The target is a polyketide cyclase from Mesorhizobium.

Target sequence: MNRYTVETMSGAEPVSVSYAKTVSAKSAAEWVTGRNVQDWQEETEWVRVTDNTNRVVYKFAFKSPWDGF

Starting nanobody binder, numbered sequentially along the chain: AVQLQASGGGFVQPGGSLRLSCAASGFIPNIRRTGWFRQAPGKEREFVSAILVATGRRYYADSVKGRFTISRDNSKNTVYLQMNSLRAEDTATYYCAARVFYLGDGGYIEPRSYWGQGTQVTVSS

The predicted pose of the binder on its target:
């Protein structure tokens, strides 16, 4: 059973869809994209993560490429 | 566990070139991002470059754009940093790091970061 659905987004359109079983929505976004994330604040490039168990949607933007090493 | 080995450092005159390698070994299920950092004596470690494994997207610090190129050989789990037009200010210990995901207890994917030992780059007349 997949715990999270992870969609990379350009504006309102999903660009890709992936699935992940991780400890958190944040970890799912970071695993799928390879980038560290932060809360979405209307950025055009972003990630939508759906918790398939609890039906909760999270929205993330990307951090700088040097964060999270 | 992942082990990272940085190599290729040395002494070079200003304007010269060096190529650094970062080889990953051990159990390497899912490296998602590899990067290079550097630290000169008395200074904080700073970002140099990174590459995303899935897309190949590359990032550079402003101070090295146009002079350094990061690349990855997927078949060898090795990341390279080609350093051209070297300057005295590039003198530092260079470290590679990787963001890795493991299948943890309970079946969840968990992130970890690994750092290699540094390789010295000295740019001097």
């Amino acid at each position: 059973m997949n715990r999270y659905t992870v969609e990379t987004m350009s504006g309102a359109e999903p660009v890709s869809v992936s699935y992940a079983k991780t400890v958190s929505a944040k970890s799912a976004a970071e695993w799928v994209t390879g980038r560290n994330v932060q809360d979405w604040q209307e950025e055009t490039e972003w990630v939508r993560v759906t918790d398939n168990t609890n039906r909760v949607v999270y929205k993330f933007a990307f951090k700088s490429p040097w964060d999270g090493f | 566990a992942v082990q990272l080995q940085a190599s290729g450092g040395g002494f070079v005159q200003p304007g010269g070139s060096l190529r650094l390698s970062c080889a990953a070994s051990g159990f390497i299920p899912n490296i998602r991002r590899t990067g290079w950092f550097r630290q000169a004596p008395g200074k904080e470690r700073e970002f140099v470059s990174a590459i995303l494994v899935a897309t190949g997207r590359r990032y550079y610090a402003d101070s090295v754009k146009g002079r350094f190129t990061i690349s990855r050989d997927n078949s060898k789990n090795t990341v390279y940093l080609q350093m051209n037009s070297l300057r005295a200010e590039d003198t530092a210990t260079y470290y590679c790091a990787a963001r890795v995901f493991y299948l943890g207890d309970g079946g969840y994917i968990e992130p970890r970061s690994y750092w290699g030992q540094g390789t010295q780059v000295t740019v001097s007349s």

All structures and binding effects here are computed rather than measured, so they may be mistaken.

Does L52F leave the binder with better or worse predicted binding than the starting sequence?

Result: Far worse. The binder's Leu52, in CDR2, rests against the target's Arg35, whereas the phenylalanine variant cannot be placed reliably on the target. A rigid aromatic ring may be too bulky here. The starting design remains the parent sequence, on which the next variant is built.

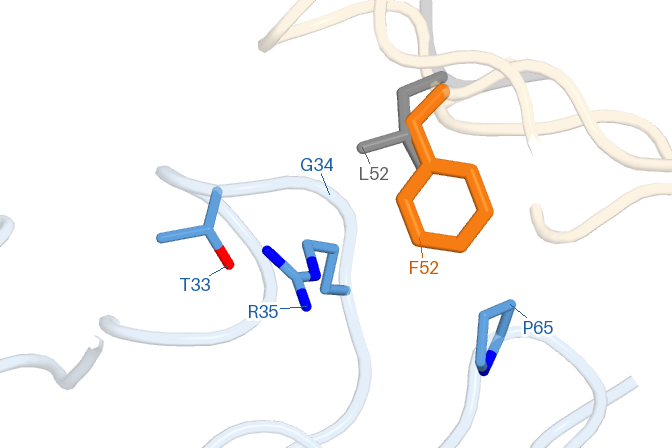
L52F is shown with target Thr33, Gly34, Arg35 and Pro65, with the old side chain gray, the new one orange and target residues blue. Dashes in these pictures mark polar contacts in a single prediction; a bond that most other predictions lack is treated as absent in the text.

Does predicted binding rise after P111K?

Result: Yes, it rises sharply. In CDR3, the binder's Pro111 only grazes target Ser27, while Lys111 forms a salt bridge with target Glu30 and a hydrogen bond to target Asn36. The long, positively charged side chain probably helps by reaching this acidic spot on the helix.

Binder Arg33 gives up its own bond to Asn36, but binder Arg32 and Phe101 now meet target Gly34, and binder Arg99 meets target Phe69. P111K joins the parent sequence.

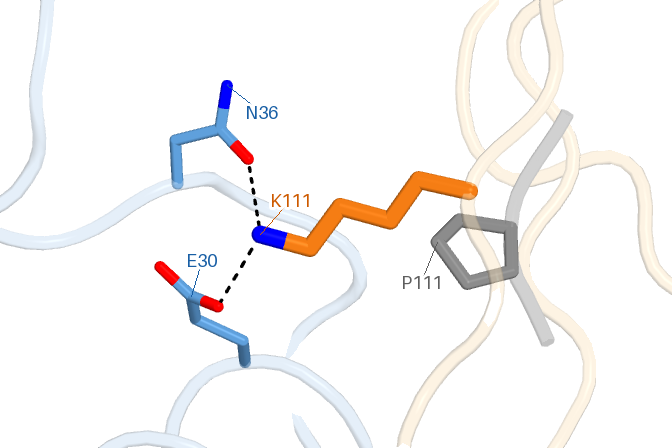
P111K is shown with target Glu30 and Asn36, with the old binder laid onto the new pose.

Is L52D favourable or unfavourable for modelled binding?

Result: Neither; it looks neutral. Asp52 keeps little of the leucine's contact with target Arg35 and forms no salt bridge, despite the opposite charges. Binder Arg33 trades a hydrogen bond to the target backbone at Asp67 for one at Gly34. Position 52 seems to tolerate a small side chain better than a large ring. The parent sequence keeps Leu52.

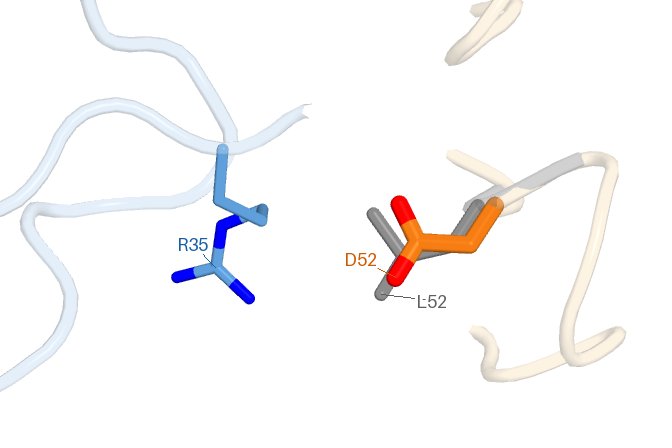
L52D is shown beside target Arg35.

Is the K111H variant predicted to bind more poorly than the parent sequence, as a colleague supposes, or not?

Result: Yes, the prediction is poorer. His111 still hydrogen-bonds to target Glu30, but the salt bridge is gone, and the bond to target Asn36 passes back to binder Arg33. Histidine is shorter and mostly uncharged, which suggests that lysine's reach and charge both matter. Lys111 stays.

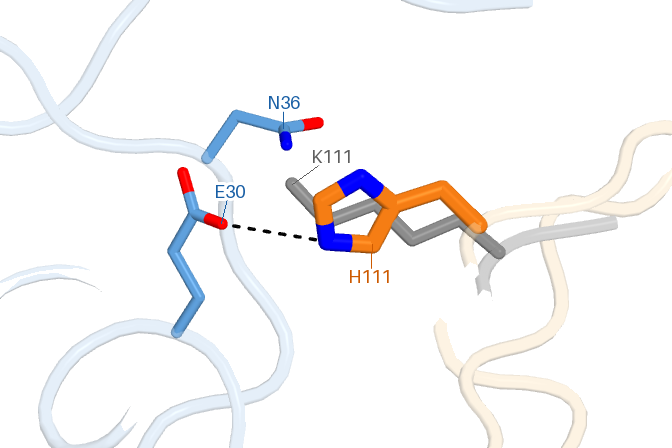
K111H is shown with target Glu30 and Asn36.

What is your best estimate: does G35W strengthen, weaken or preserve binding?

Result: It weakens binding greatly, by this prediction. The binder's Gly35, in CDR1, hardly reaches target Phe69, and Trp35 does press against it. However, binder Ala97 and Arg99 lose contact with Phe69, and binder Phe37 loses target Trp66. The glycine probably leaves room for the target's aromatic tail to settle in, and it is kept.

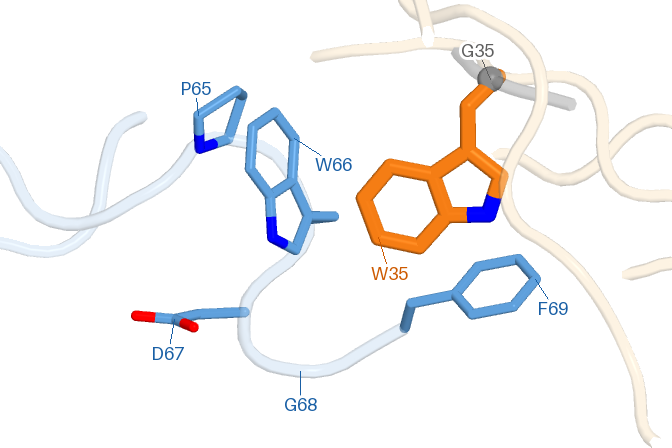
G35W is shown with target Pro65, Trp66, Asp67, Gly68 and Phe69.

Do R99Q, F101Y and Y102F together leave predicted binding better or worse than that of the parent sequence?

Result: Worse. In CDR3, Gln99 keeps the hydrogen bond to the backbone of target Gly68 but lacks arginine's packing against Gly68 and Phe69. Binder Tyr101 still lies on target Glu30, Trp31 and Gly34, and exchanges contact with Arg35 for hydrogen bonds to the Gly34 backbone and Asn36. Either ring at binder position 102 only brushes Trp31.

Lost packing may outweigh the new bonds, though no single edit can be blamed. None is carried forward.

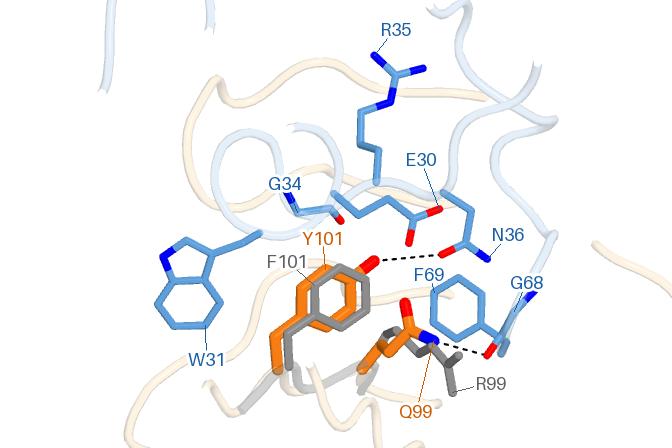
F101Y and R99Q are shown with target Glu30, Trp31, Gly34, Arg35, Asn36, Gly68 and Phe69.

Does computed binding rise after R33M, G35M and I109T?

Result: No, it falls steeply. Binder Arg33 hydrogen-bonds to the target backbone at Pro65 and Asp67 and touches Phe69; Met33 instead leans on target Arg35 and Pro65. Binder Met35 reaches Phe69, while binder Ser113 loses its bond to target Gly68. Binder Thr109 keeps the isoleucine's helix contacts and adds a bond to the backbone of target Ser27.

Crowding at position 35 would fit the G35W outcome, but the effects cannot be separated here. The parent sequence is unchanged.

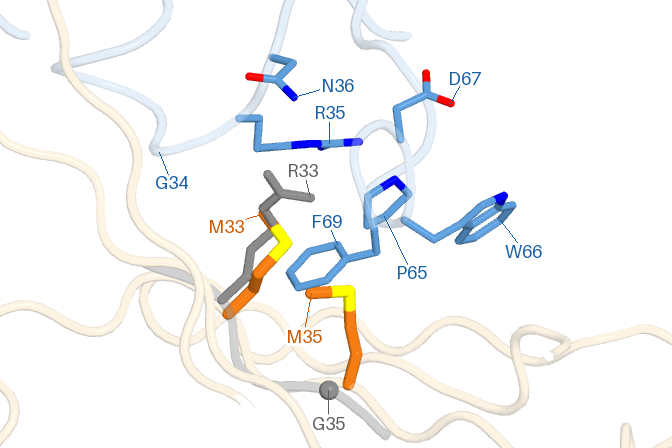
R33M and G35M are shown with target Gly34, Arg35, Asn36, Pro65, Trp66, Asp67 and Phe69.

Is the combination of R33T, A54L and T55D favourable or unfavourable for predicted binding?

Result: Favourable. Binder Thr33 keeps contact with target Phe69 without the arginine's backbone bonds. In CDR2, positions 54 and 55 go from no lasting contact to light ones: Leu54 skims target Val32, Thr33 and Gly34, and Asp55 just reaches target Arg35. Binder Arg32 lets go of target Trp31.

The contacts do not readily explain the gain. Less positive charge near target Arg35 may help, but the credit belongs to the set. All three edits enter the parent sequence.

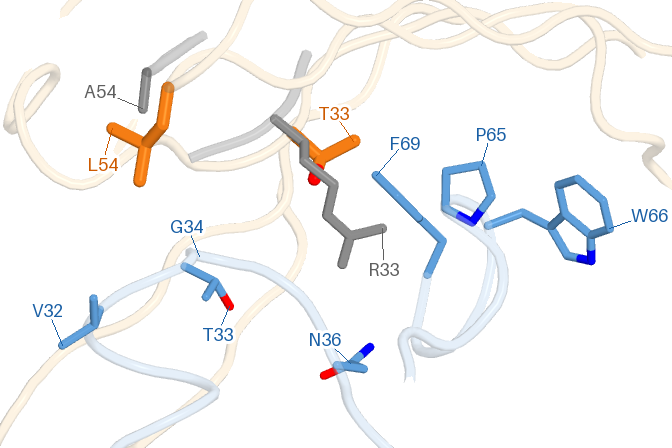
R33T and A54L are shown with target Val32, Thr33, Gly34, Asn36, Pro65, Trp66 and Phe69.

Consider F101N, Y102L and G107D together. A colleague asks whether this variant is predicted to bind more poorly than the parent sequence; what is your opinion?

Result: Yes, far more poorly. In the parent sequence, Phe101 covers target Glu30, Trp31, Gly34 and Arg35. Binder Tyr102 grazes Trp31, and binder Gly107 pairs its backbone with that of target Val23. The variant has no dependable bound structure to compare. Losing the ring at 101 is a plausible cause, although it is not isolated. The edits are dropped.

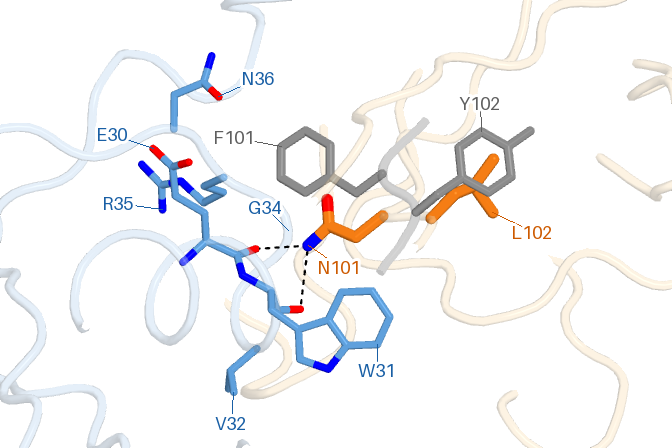
F101N and Y102L are shown with target Glu30, Trp31, Val32, Gly34, Arg35 and Asn36.

Would you expect R32S to strengthen, weaken or preserve binding?

Result: It weakens binding, by this computed estimate. The binder's Arg32, in CDR1, sits against target Gly34. Ser32 keeps that contact and even adds a hydrogen bond to the Gly34 backbone, so the contacts do not account for the decline. Arg32 is retained.

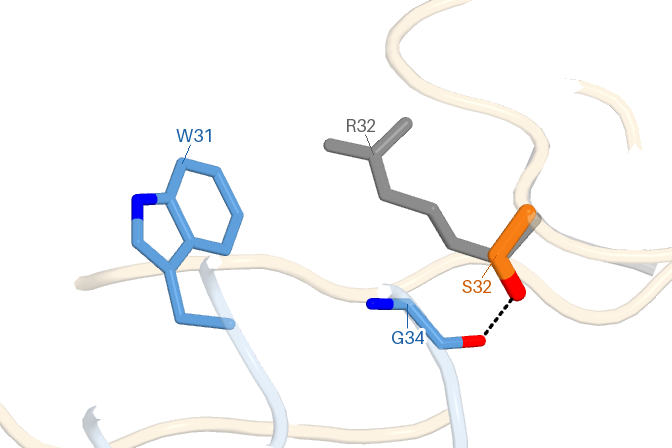
R32S is shown with target Trp31 and Gly34.

With R99F, is modelled binding better or worse than for the parent sequence?

Result: Much worse. Phe99 meets target Trp66 and Phe69, but its ring cannot supply the arginine's hydrogen bond to the backbone of target Gly68. The binder shifts on the target, and its Thr33, Phe37 and Ala97 all lose Phe69. An added ring seems to disturb the existing fit around the tail. Arg99 stays.

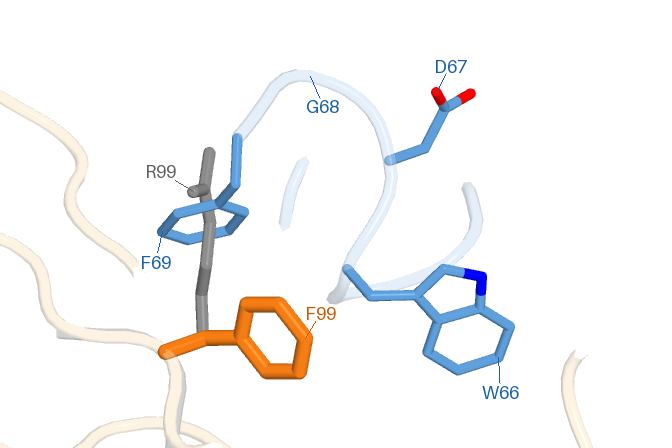
R99F is shown with target Trp66, Asp67, Gly68 and Phe69.

Does predicted binding rise after Y102N, G107F and S113I?

Result: No, it stays about flat. Binder Phe107 preserves the backbone bond to target Val23 and adds contact with target Met1, Lys21 and Thr22. Binder Asn102, like the tyrosine, scarcely meets target Trp31. Binder Ile113 still touches target Phe69 but lacks the hydroxyl that bonds to Gly68, and binder Arg99 moves its bond from the backbone of target Gly68 to that of Pro65. Gains and losses may cancel. The edits are not adopted.

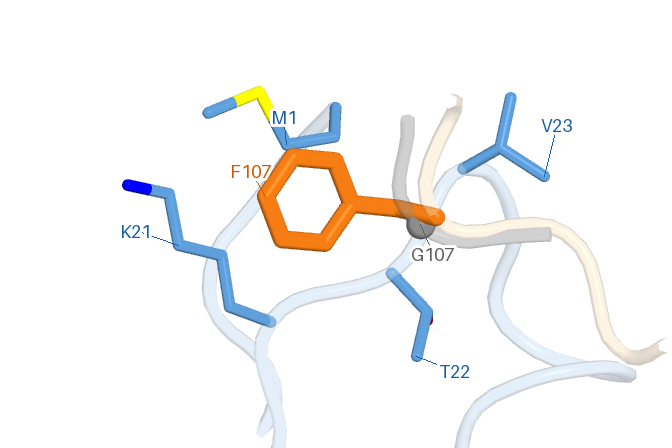
G107F is shown with target Met1, Lys21, Thr22 and Val23.

Are R57S, R99I and Y108E together favourable or unfavourable for computed binding?

Result: Strongly unfavourable. In CDR2, Ser57 escapes the arginine's like-charge encounter with target Arg35 but forfeits its salt bridge with target Glu45. Binder Ile99 lies against target Gly68 and Phe69 without a hydrogen bond, and binder Ser113 loses hold of both. Binder Glu108 retains little of the tyrosine's contact with target Val23. Any of these losses could contribute, and the parent sequence stands.

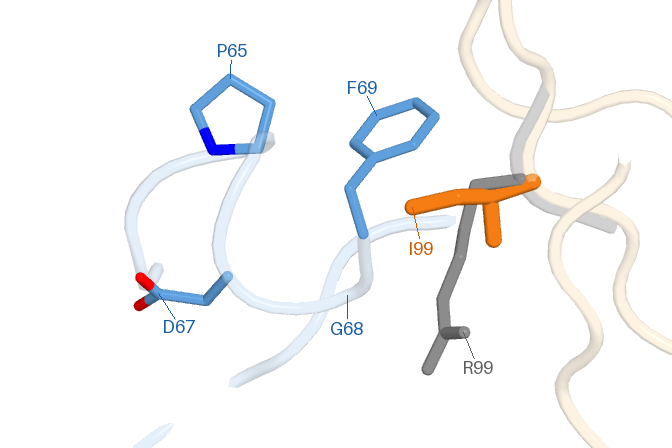
R99I is shown with target Pro65, Asp67, Gly68 and Phe69.

For Y59W, L103E and Y108I together, one colleague expects poorer binding than for the parent sequence and another disagrees. Whom does the prediction support?

Result: The first; predicted binding is much poorer. In CDR2, Trp59 touches target Arg35 and Pro65 but lacks the tyrosine's hydrogen bond to Arg35. In CDR3, Glu103 abandons the leucine's contact with target Trp31, and Ile108 only grazes target Val23, where the tyrosine rests. Binder Gly107 also loses its backbone bond to Val23. Together the edits appear to loosen CDR3, and none is kept.

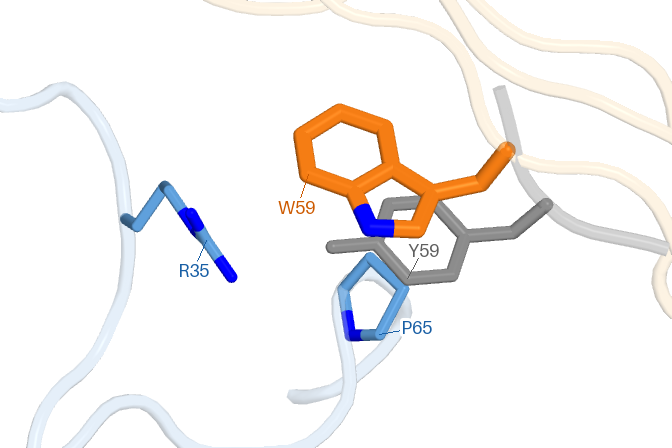
Y59W is shown with target Arg35 and Pro65.

By your best estimate, does L103I strengthen, weaken or preserve binding?

Result: It is predicted to weaken it. Both side chains contact target Trp31, but elsewhere binder Ser113 loses its packing against target Phe69. Isoleucine branches closer to the backbone and may alter the shape of CDR3, though the local contacts offer no explanation. Leu103 remains.

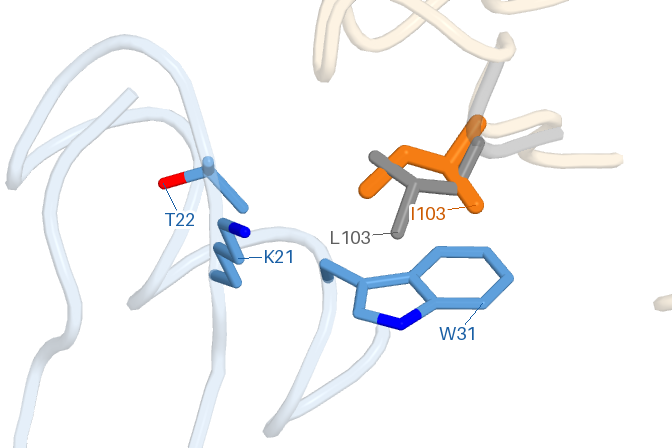
L103I is shown with target Lys21, Thr22 and Trp31.

Does R32H leave predicted binding better or worse than that of the parent sequence?

Result: Worse. His32 rests on target Gly34 as the arginine does, and binder Arg99 gains a bond to the backbone of target Asp67. Again the contacts leave the decline unexplained. Since serine also does worse, arginine's length or charge may matter. The edit is dropped.

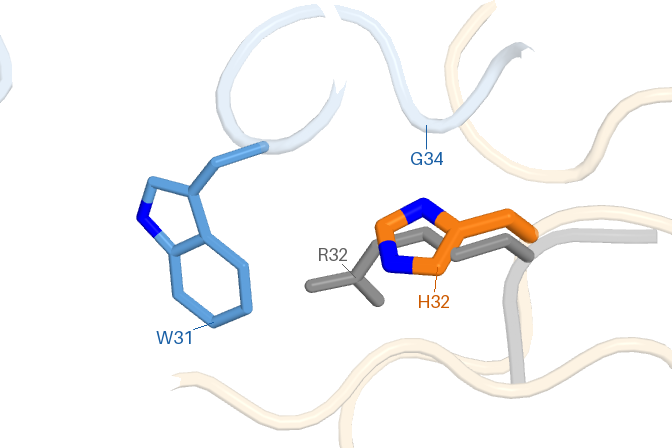
R32H is shown with target Trp31 and Gly34.

The best design overall carries R33T, A54L, T55D and P111K. It is predicted to bind far better than the starting nanobody, with a confidently modelled interface.

Final sequence: AVQLQASGGGFVQPGGSLRLSCAASGFIPNIRTTGWFRQAPGKEREFVSAILVLDGRRYYADSVKGRFTISRDNSKNTVYLQMNSLRAEDTATYYCAARVFYLGDGGYIEKRSYWGQGTQVTVSS

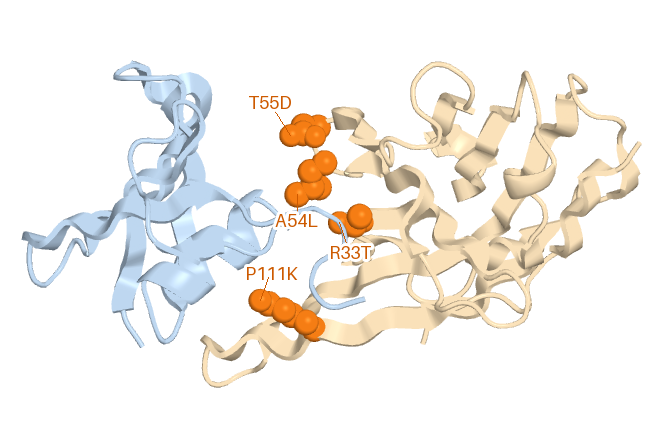
The whole final complex is shown with the target pale blue, the binder pale orange and the side chains that differ from the start as orange spheres.

The predictions favour a binder that holds both the target's helix around Glu30 and Trp31 and its aromatic tail. At the helix, the clearest preference is for lysine at binder position 111, pairing with Glu30. Binder Phe101, Leu103 and Ile109 supply hydrophobic cover, while binder Gly107 and Tyr108 hold nearby target Val23.

At the tail, target Trp66 and Phe69 lie against a surface formed by binder Phe37, Phe47, Ala97 and Trp115. The predictions favour glycine at binder position 35, apparently for space, and arginine at 99, which offers both packing and a backbone hydrogen bond. They also favour keeping binder Arg32 and taking Thr33, Leu54 and Asp55 as a set. Binder Arg57 and Tyr59 make polar contacts with target Glu45 and Arg35, though neither is tested alone.

The edits to avoid, by these predictions, are bulky rings at binder positions 35, 52 and 99, shorter and less charged replacements at 32 and 111, and even the modest change to isoleucine at 103.